Substitutions in a minibinder against a bacterial YdhG-like protein

A strand tyrosine, with a ring to pack against and a hydroxyl for hydrogen bonding, stood out in the binding site of this target, a bacterial YdhG-like domain-containing protein. The site also held other aromatics, methionines and several basic residues. Nothing was tested at the bench, so all structures and binding effects here are computed predictions.

Target sequence: MQYDANSPEAYMEMIPEDRKAAMSRLRDTFLQHLPKGFEEGMSYGMIGYVVPHSIYPDGYHCNPKQALPFISIASQKNFIALYHMGIYADPALLNWFQTEYAIRVPVKLDMGKSCIRFKKTEHIPFDLLAELAGKMRVEDWIQLYEKNYKR

Starting binder, 90 residues: MSKEARREIRELLEERLRNAKDGGWDEDYDEIPEELEEIFEKHGPYSDIFYAYPISMQSYNFLDKFIDAIEAKDKREARRLIDEFLDALD

A model of the two together, with the target as the first chain:
Amino acid sequence: MQYDANSPEAYMEMIPEDRKAAMSRLRDTFLQHLPKGFEEGMSYGMIGYVVPHSIYPDGYHCNPKQALPFISIASQKNFIALYHMGIYADPALLNWFQTEYAIRVPVKLDMGKSCIRFKKTEHIPFDLLAELAGKMRVEDWIQLYEKNYKR
Amino acid sequence: MSKEARREIRELLEERLRNAKDGGWDEDYDEIPEELEEIFEKHGPYSDIFYAYPISMQSYNFLDKFIDAIEAKDKREARRLIDEFLDALD
Repeated sequence: MQYDANSPEAYMEMIPEDRKAAMSRLRDTFLQHLPKGFEEGMSYGMIGYVVPHSIYPDGYHCNPKQALPFISIASQKNFIALYHMGIYADPALLNWFQTEYAIRVPVKLDMGKSCIRFKKTEHIPFDLLAELAGKMRVEDWIQLYEKNYKR
Repeated sequence: MSKEARREIRELLEERLRNAKDGGWDEDYDEIPEELEEIFEKHGPYSDIFYAYPISMQSYNFLDKFIDAIEAKDKREARRLIDEFLDALD
């Protein structure tokens, strides 16, 4: 589901009413727990948390005019999507997240090759996502990104 | 996007349109986006998750409209959506 929104606030106005509480709480979680340097904005039609060009001038290799993405959230037709770009390139972080998810959440983790899907908003593990948000500083993400992009 | 990747994606989507049952879509919602990711991985440079990220979002936006068209039995609209999606990937 794509919304023609030019700010996170506009995006929140456009999504279905039954998605607003969960999406608002996800925004609060990332705004409170992301290390300094990440900025909230719109990225590829989603609410995104990015490394701004002021910190990483090269931007995103797929489109350098876009700031380097880190995390994005979207209200899709059938689920809330979470994109965490670093988790797929960090085996220890991935294993930690999968293990903790299985302990804390009563349903199986729905994770594809590029996104995590929350089909029921009552199963979103906000505390675990807060911990995940704090796991990688801006400098660590840039180093991981460059290592994997340049391979 | 390579010509080979574009051809494979079109063939996938047109086959699913042809195979759609009367009464609508019967496949898992994530199946097509995951198959698209496999096609992109196969035809590099899309083997890197850092490149596949915006394509994943476009795939779900397309899929929502595609399923709606199929459930409405509007195969002309479904085919138009395939063309629009492939054009957007360039």

Each candidate was compared with the parent sequence, meaning the best design up to that point.

The first candidate was P33G/S47D/S56T. Binder Pro33 in helix 2 and Ser47 in a loop had no stable target contacts, while Ser56 in helix 3 hydrogen-bonded to target Tyr83 and Ser114. The result was a large predicted gain. Thr56 kept only the Ser114 bond, and Gly33 and Asp47 stayed off the interface. Elsewhere, binder Asp26 and Asp30 bonded to target Asn78, Glu37 replaced Asp30 as the partner of target Arg117, and Asp30 no longer sat near target Asp110. Better charge pairing may have helped, though no single substitution could be credited. This became the parent sequence.

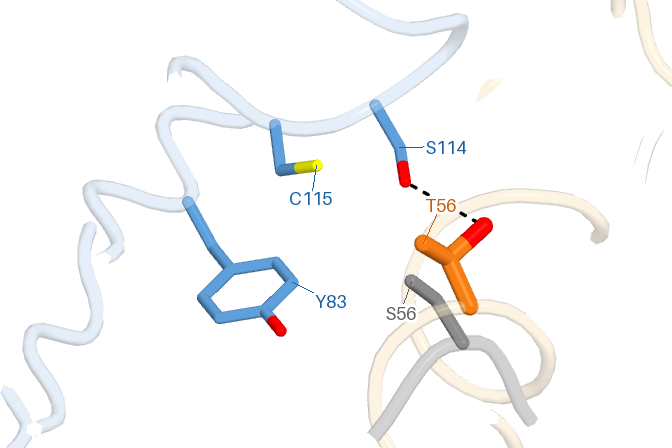
S56T beside target Tyr83, Ser114 and Cys115, with the old side chain gray, the new one orange and target residues blue. The close-ups each come from a single predicted structure, whose polar contacts are dashed; the text counts only contacts that most of the models share.

M57Q changed a helix 3 methionine that rested against target Tyr44, Met46 and Tyr83. Predicted affinity was lower. Glutamine reached the same residues, so the likely cost was placing a polar amide among rings and a thioether, which offer little in return for the water it sheds. Met57 was kept.

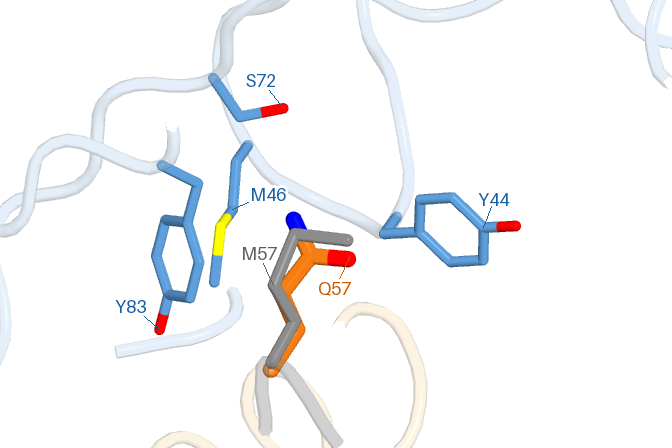
M57Q among target Tyr44, Met46, Ser72 and Tyr83.

Y53F/Y60R/D64A spanned helix 3. Binder Tyr53 hydrogen-bonded to target Ser72 and lay against Tyr83 and Met85, binder Tyr60 touched target Phe79 and bonded to Arg117, and binder Asp64 bonded to the target backbone at Met1 and Lys77. A large predicted loss followed. The complex could not be modelled reliably, leaving no new contacts to read. Removing the hydroxyl or the carboxylate, or bringing an arginine near target Arg117, could each have contributed. The parent sequence stood.

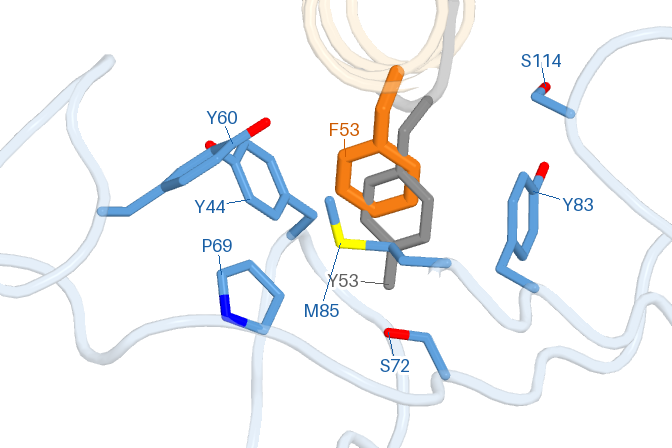
Y53F with target residues including Ser72, Tyr83 and Met85.

F50L replaced a helix 3 ring that nestled among target His61, Met85, Trp141, Tyr145 and Asn148, its backbone bonded to target Tyr60. Predicted affinity was essentially unchanged. Leucine preserved that bond and most of the packing, trading target Trp141 for Tyr149, which suggested that hydrophobic bulk mattered more here than aromaticity. Phe50 stayed.

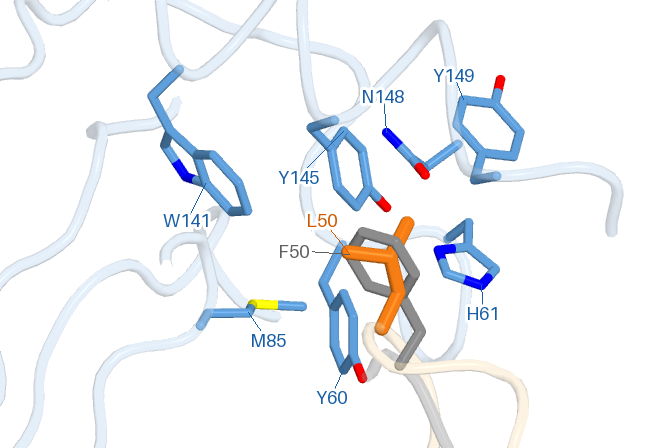
F50L with target residues including Tyr60, His61, Met85 and Tyr145.

In Y53I/D64W/D68M, the binder residues replaced were the tyrosine bonded to target Ser72, the aspartate bonded to the target backbone, and Asp68, which formed a salt bridge with target Lys77. The combination was expected to reduce affinity sharply. Ile53 still met target Tyr83 and Met85 but could not bond to Ser72. Trp64 lay against target Met1, Gln76 and Lys77, and Met68 against Met1, while binder Glu71 also lost its bridge to Lys77. Nonpolar contact was apparently a poor exchange for these polar interactions, and the candidate was dropped.

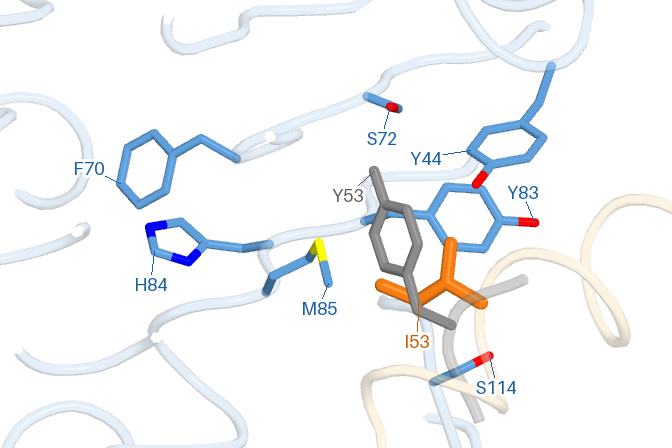
Y53I near target Ser72, Tyr83, Met85 and Ser114.

P54D altered a helix 3 proline that only grazed target Tyr44 and Tyr60. It brought a predicted gain. Asp54 packed against both tyrosines and hydrogen-bonded to them, and binder Ile49 picked up contacts with target Ala89 and Asn148. A carboxylate is a good acceptor for tyrosine hydroxyls, which probably explained the benefit, even though binder Thr56 lost its bond to target Ser114. Asp54 joined the parent sequence.

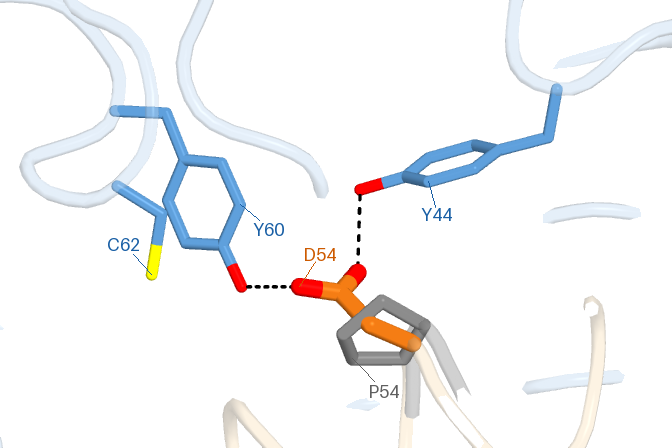
P54D beside target Tyr44, Tyr60 and Cys62.

W25F/P45L/K65R involved binder Trp25 in helix 2 and Pro45 in a loop, neither in lasting contact with the target, and Lys65 in helix 3, which bonded to target Gln2. Predicted affinity was higher. None of the new side chains engaged the target consistently. Binder Tyr60 gained a contact with target Gln76 as binder Asn61 lost its bond there, but the contacts did not explain the result. All three substitutions were carried forward.

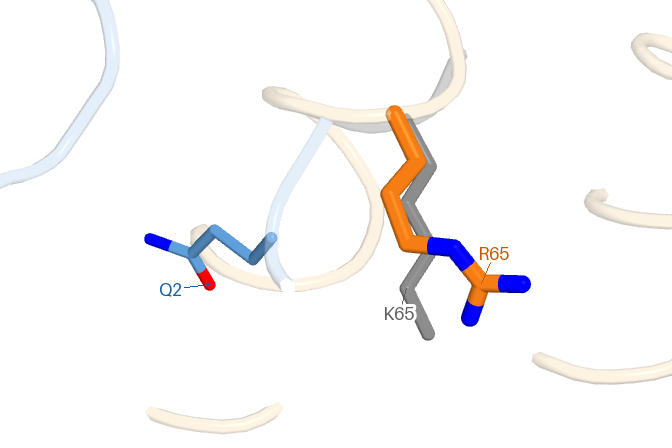
K65R with target Gln2.

F50H/D64N/E71I changed the binder phenylalanine lying among target Met85 and its aromatic neighbours, the aspartate bonded to the backbone of target Lys77, and the glutamate paired with that lysine's charge. The predicted loss was large. His50 shifted toward target Tyr149, Lys150 and Arg151, Asn64 bonded to target Met1 and Gln76, and Ile71 scarcely reached Lys77. Binder Tyr53 also lost its bond to target Ser72. A more polar ring leaving the hydrophobic patch and less negative charge around the lysine were both plausible causes. None of these was kept.

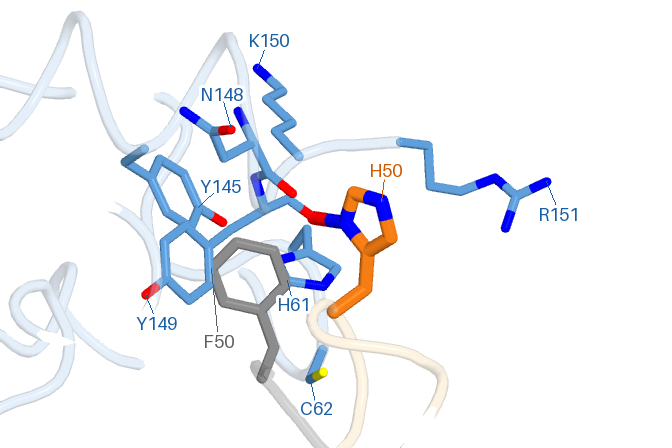
F50H with target residues including Tyr145, Asn148, Tyr149 and Arg151.

Y46A/I49N/D64A came next. Binder Tyr46, in the loop, leaned on target Lys113, Ile49 on target Ala89 and Asn148, and Asp64 on target Gln76 and Lys77. Predicted affinity was far lower, and no dependable binding arrangement emerged. Lost hydrophobic packing may have added to the loss of the aspartate's hydrogen bond. The earlier candidate containing D64A had also lacked a reliable structure, which cast suspicion on that substitution without isolating it. The parent sequence was retained.

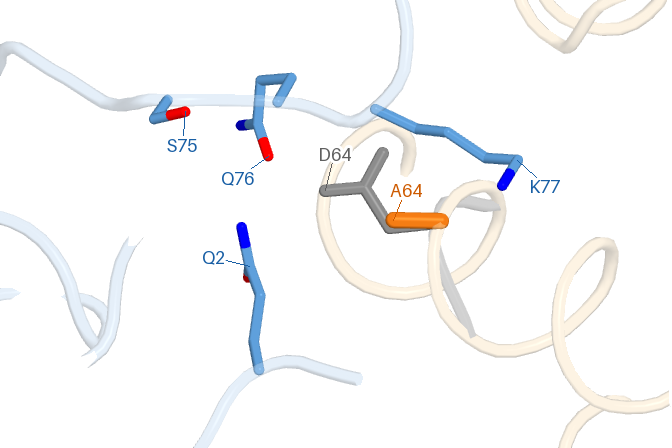
D64A laid onto the parent's pose, with target Gln2, Ser75, Gln76 and Lys77.

I67A shortened a helix 3 side chain that touched target Lys77. There was no appreciable predicted gain or loss. Alanine still contacted the lysine, which lost its salt bridge to binder Asp68 and gained one to binder Asp26. Bulk at this position therefore seemed dispensable, although Ile67 remained in the parent sequence.

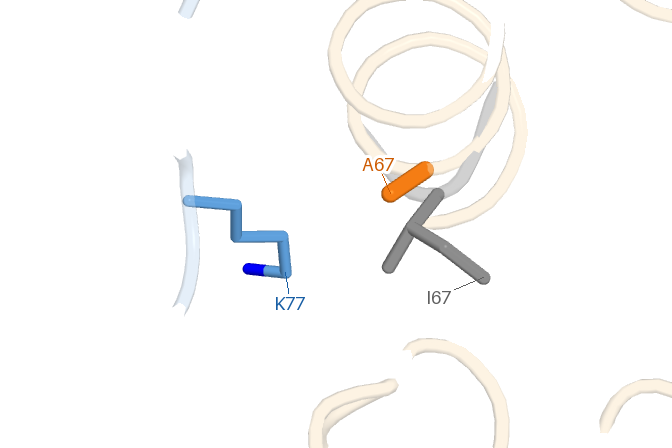
I67A next to target Lys77.

D54T/M57Q/Y60N replaced the binder aspartate bonded to target Tyr44 and Tyr60, the methionine on the patch around target Met46, and the binder's own Tyr60, which met target Gln76, Phe79 and Arg117. Together they produced a large predicted loss. Thr54 made neither tyrosine bond, Gln57 no longer reached target Tyr44, and Asn60 bonded to target Tyr83 in place of its former partners. M57Q alone had been less costly in an earlier parent, so the other substitutions probably added to the damage. The candidate was set aside.

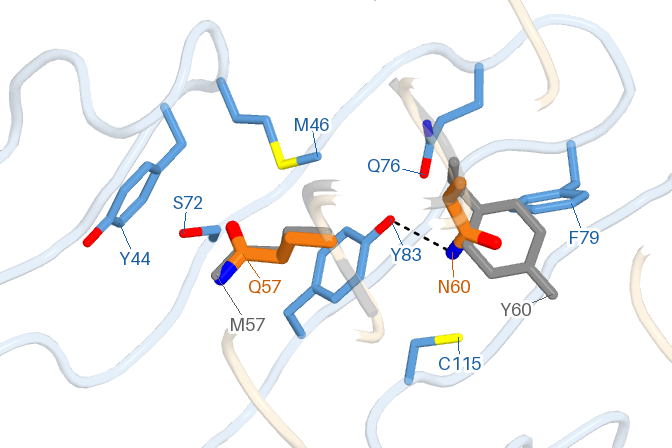
M57Q and Y60N with target residues including Tyr44, Met46, Phe79 and Tyr83.

E37N changed the helix 2 glutamate that formed a salt bridge with target Arg117. On its own, it was expected to reduce affinity greatly. The shorter, neutral asparagine made no stable contact, and binder Asp26 and Asp30 lost their bonds to target Asn78. The bridge may thus have helped hold this stretch of helix against the target. Glu37 was retained.

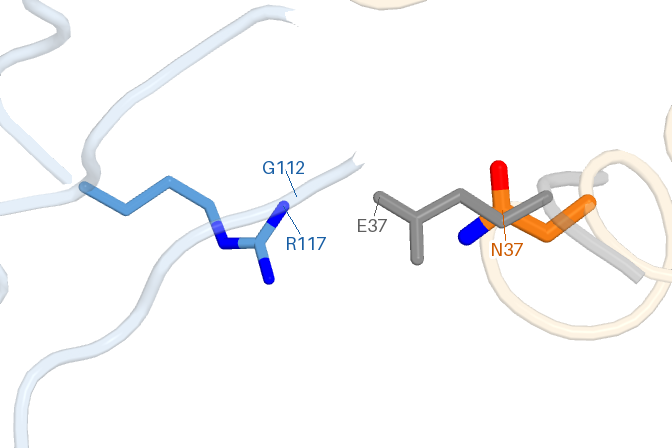
E37N with target Gly112 and Arg117.

Y29F/Y53H/Y60H exchanged three binder tyrosines. Tyr29 in helix 2 covered target Lys77, Asn78 and Phe79, Tyr53 bonded to target Ser72 amid Tyr44, Pro69, Tyr83 and Met85, and Tyr60 bonded to target Arg117. Predicted affinity came out lower. Phe29 kept its packing, but His53 lost target Ser72, Pro69 and Tyr83, while His60 stayed on target Phe79 and bonded to Tyr83 instead of Arg117. The smaller rings seemed to be only partial stand-ins, and the tyrosines stayed.

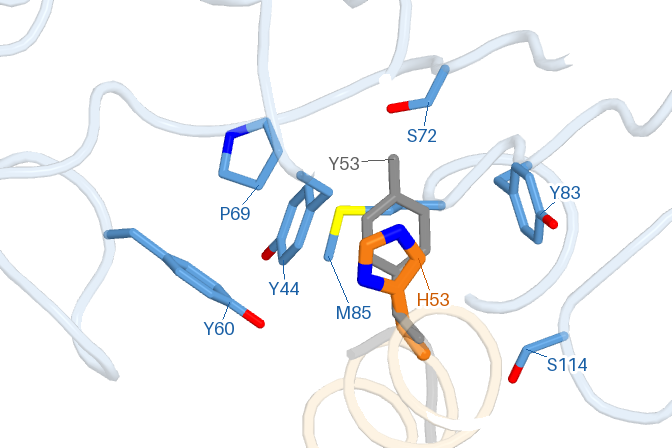
Y53H with target residues including Tyr44, Pro69, Ser72 and Tyr83.

Y29F/E41Q/D68N combined the same substitution over target Phe79 with changes to binder Glu41 and Asp68, the salt bridge partners of target Lys113 and Lys77 respectively. This gave a large predicted loss. Phe29 again held its contacts, Gln41 made a hydrogen bond to Lys113, and Asn68 only brushed target Met1 and Lys77. Binder Phe50 also lost its backbone bond and Asp54 its packing. Neutralizing the acids was the likelier cause, though neither change was tried alone. The parent sequence was unchanged.

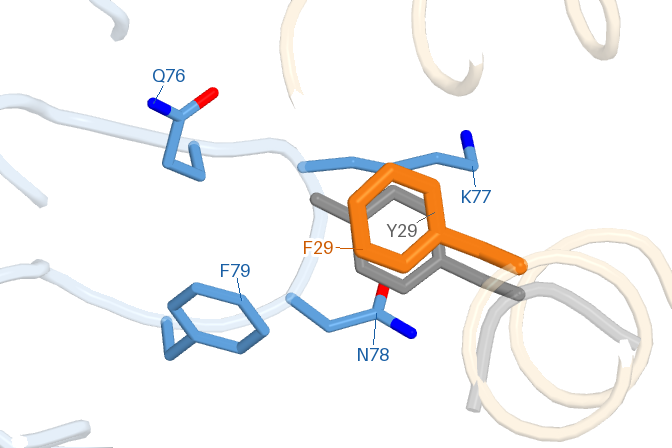
Y29F beside target Gln76, Lys77, Asn78 and Phe79.

E71R replaced a helix 3 glutamate that paired with target Lys77. Predicted affinity was much lower. Arg71 put a positive charge beside the lysine, and farther along the helix binder Phe50 lost its backbone bond to target Tyr60 while Asp54 lost its tyrosine packing. Repulsion at one end may have unsettled the whole helix, and Glu71 was kept.

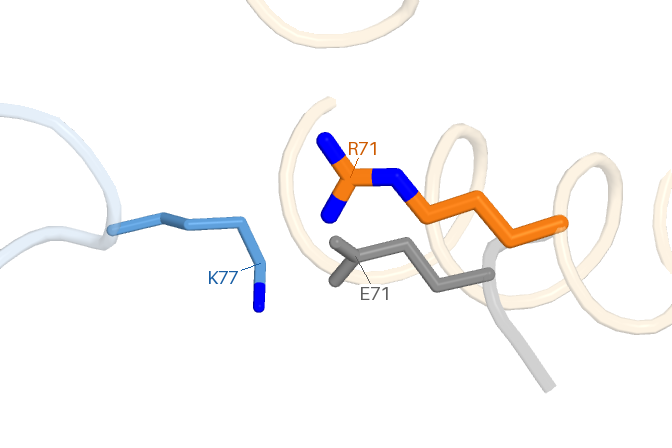
E71R next to target Lys77.

The best design overall carried W25F/P33G/P45L/S47D/P54D/S56T/K65R, a large predicted gain over the start, with a confidently modelled interface.

Final sequence: MSKEARREIRELLEERLRNAKDGGFDEDYDEIGEELEEIFEKHGLYDDIFYAYDITMQSYNFLDRFIDAIEAKDKREARRLIDEFLDALD

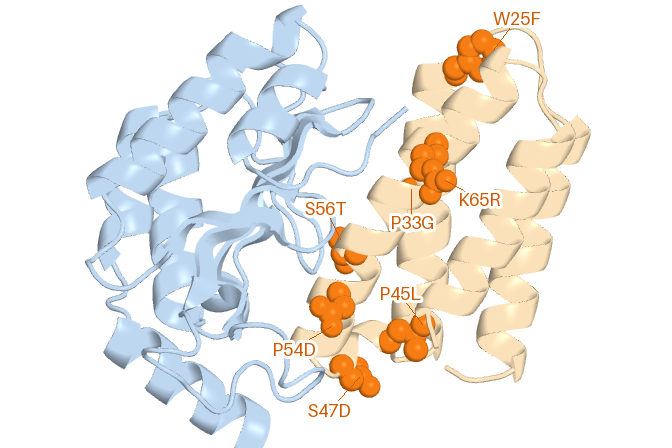
The final complex, with the target pale blue, the binder pale orange and side chains that differ from the start as orange spheres.

Overall, the predictions favored a binder whose helix 3 supplied both hydrophobic packing and well-placed hydrogen bonds. That meant phenylalanine or leucine at position 50 against target Met85 and Tyr145, methionine at 57 against target Tyr44, Met46 and Tyr83, and aspartate at 54 for the hydroxyls of target Tyr44 and Tyr60. Tyrosine at 53, reaching target Ser72, and tyrosine at 60, lying on target Phe79, were also favored, though only on evidence from combined substitutions. Position 67 tolerated alanine.

Around that core, the predictions favored acids facing the target's basic residues, most clearly binder Glu37 for target Arg117 and binder Glu71 for target Lys77. Combined substitutions also pointed to binder Glu41 for target Lys113, and binder Asp64 and Asp68 near target Lys77. The changes to avoid, by these predictions, were neutralizing or reversing those charges and putting polar side chains into the hydrophobic contacts.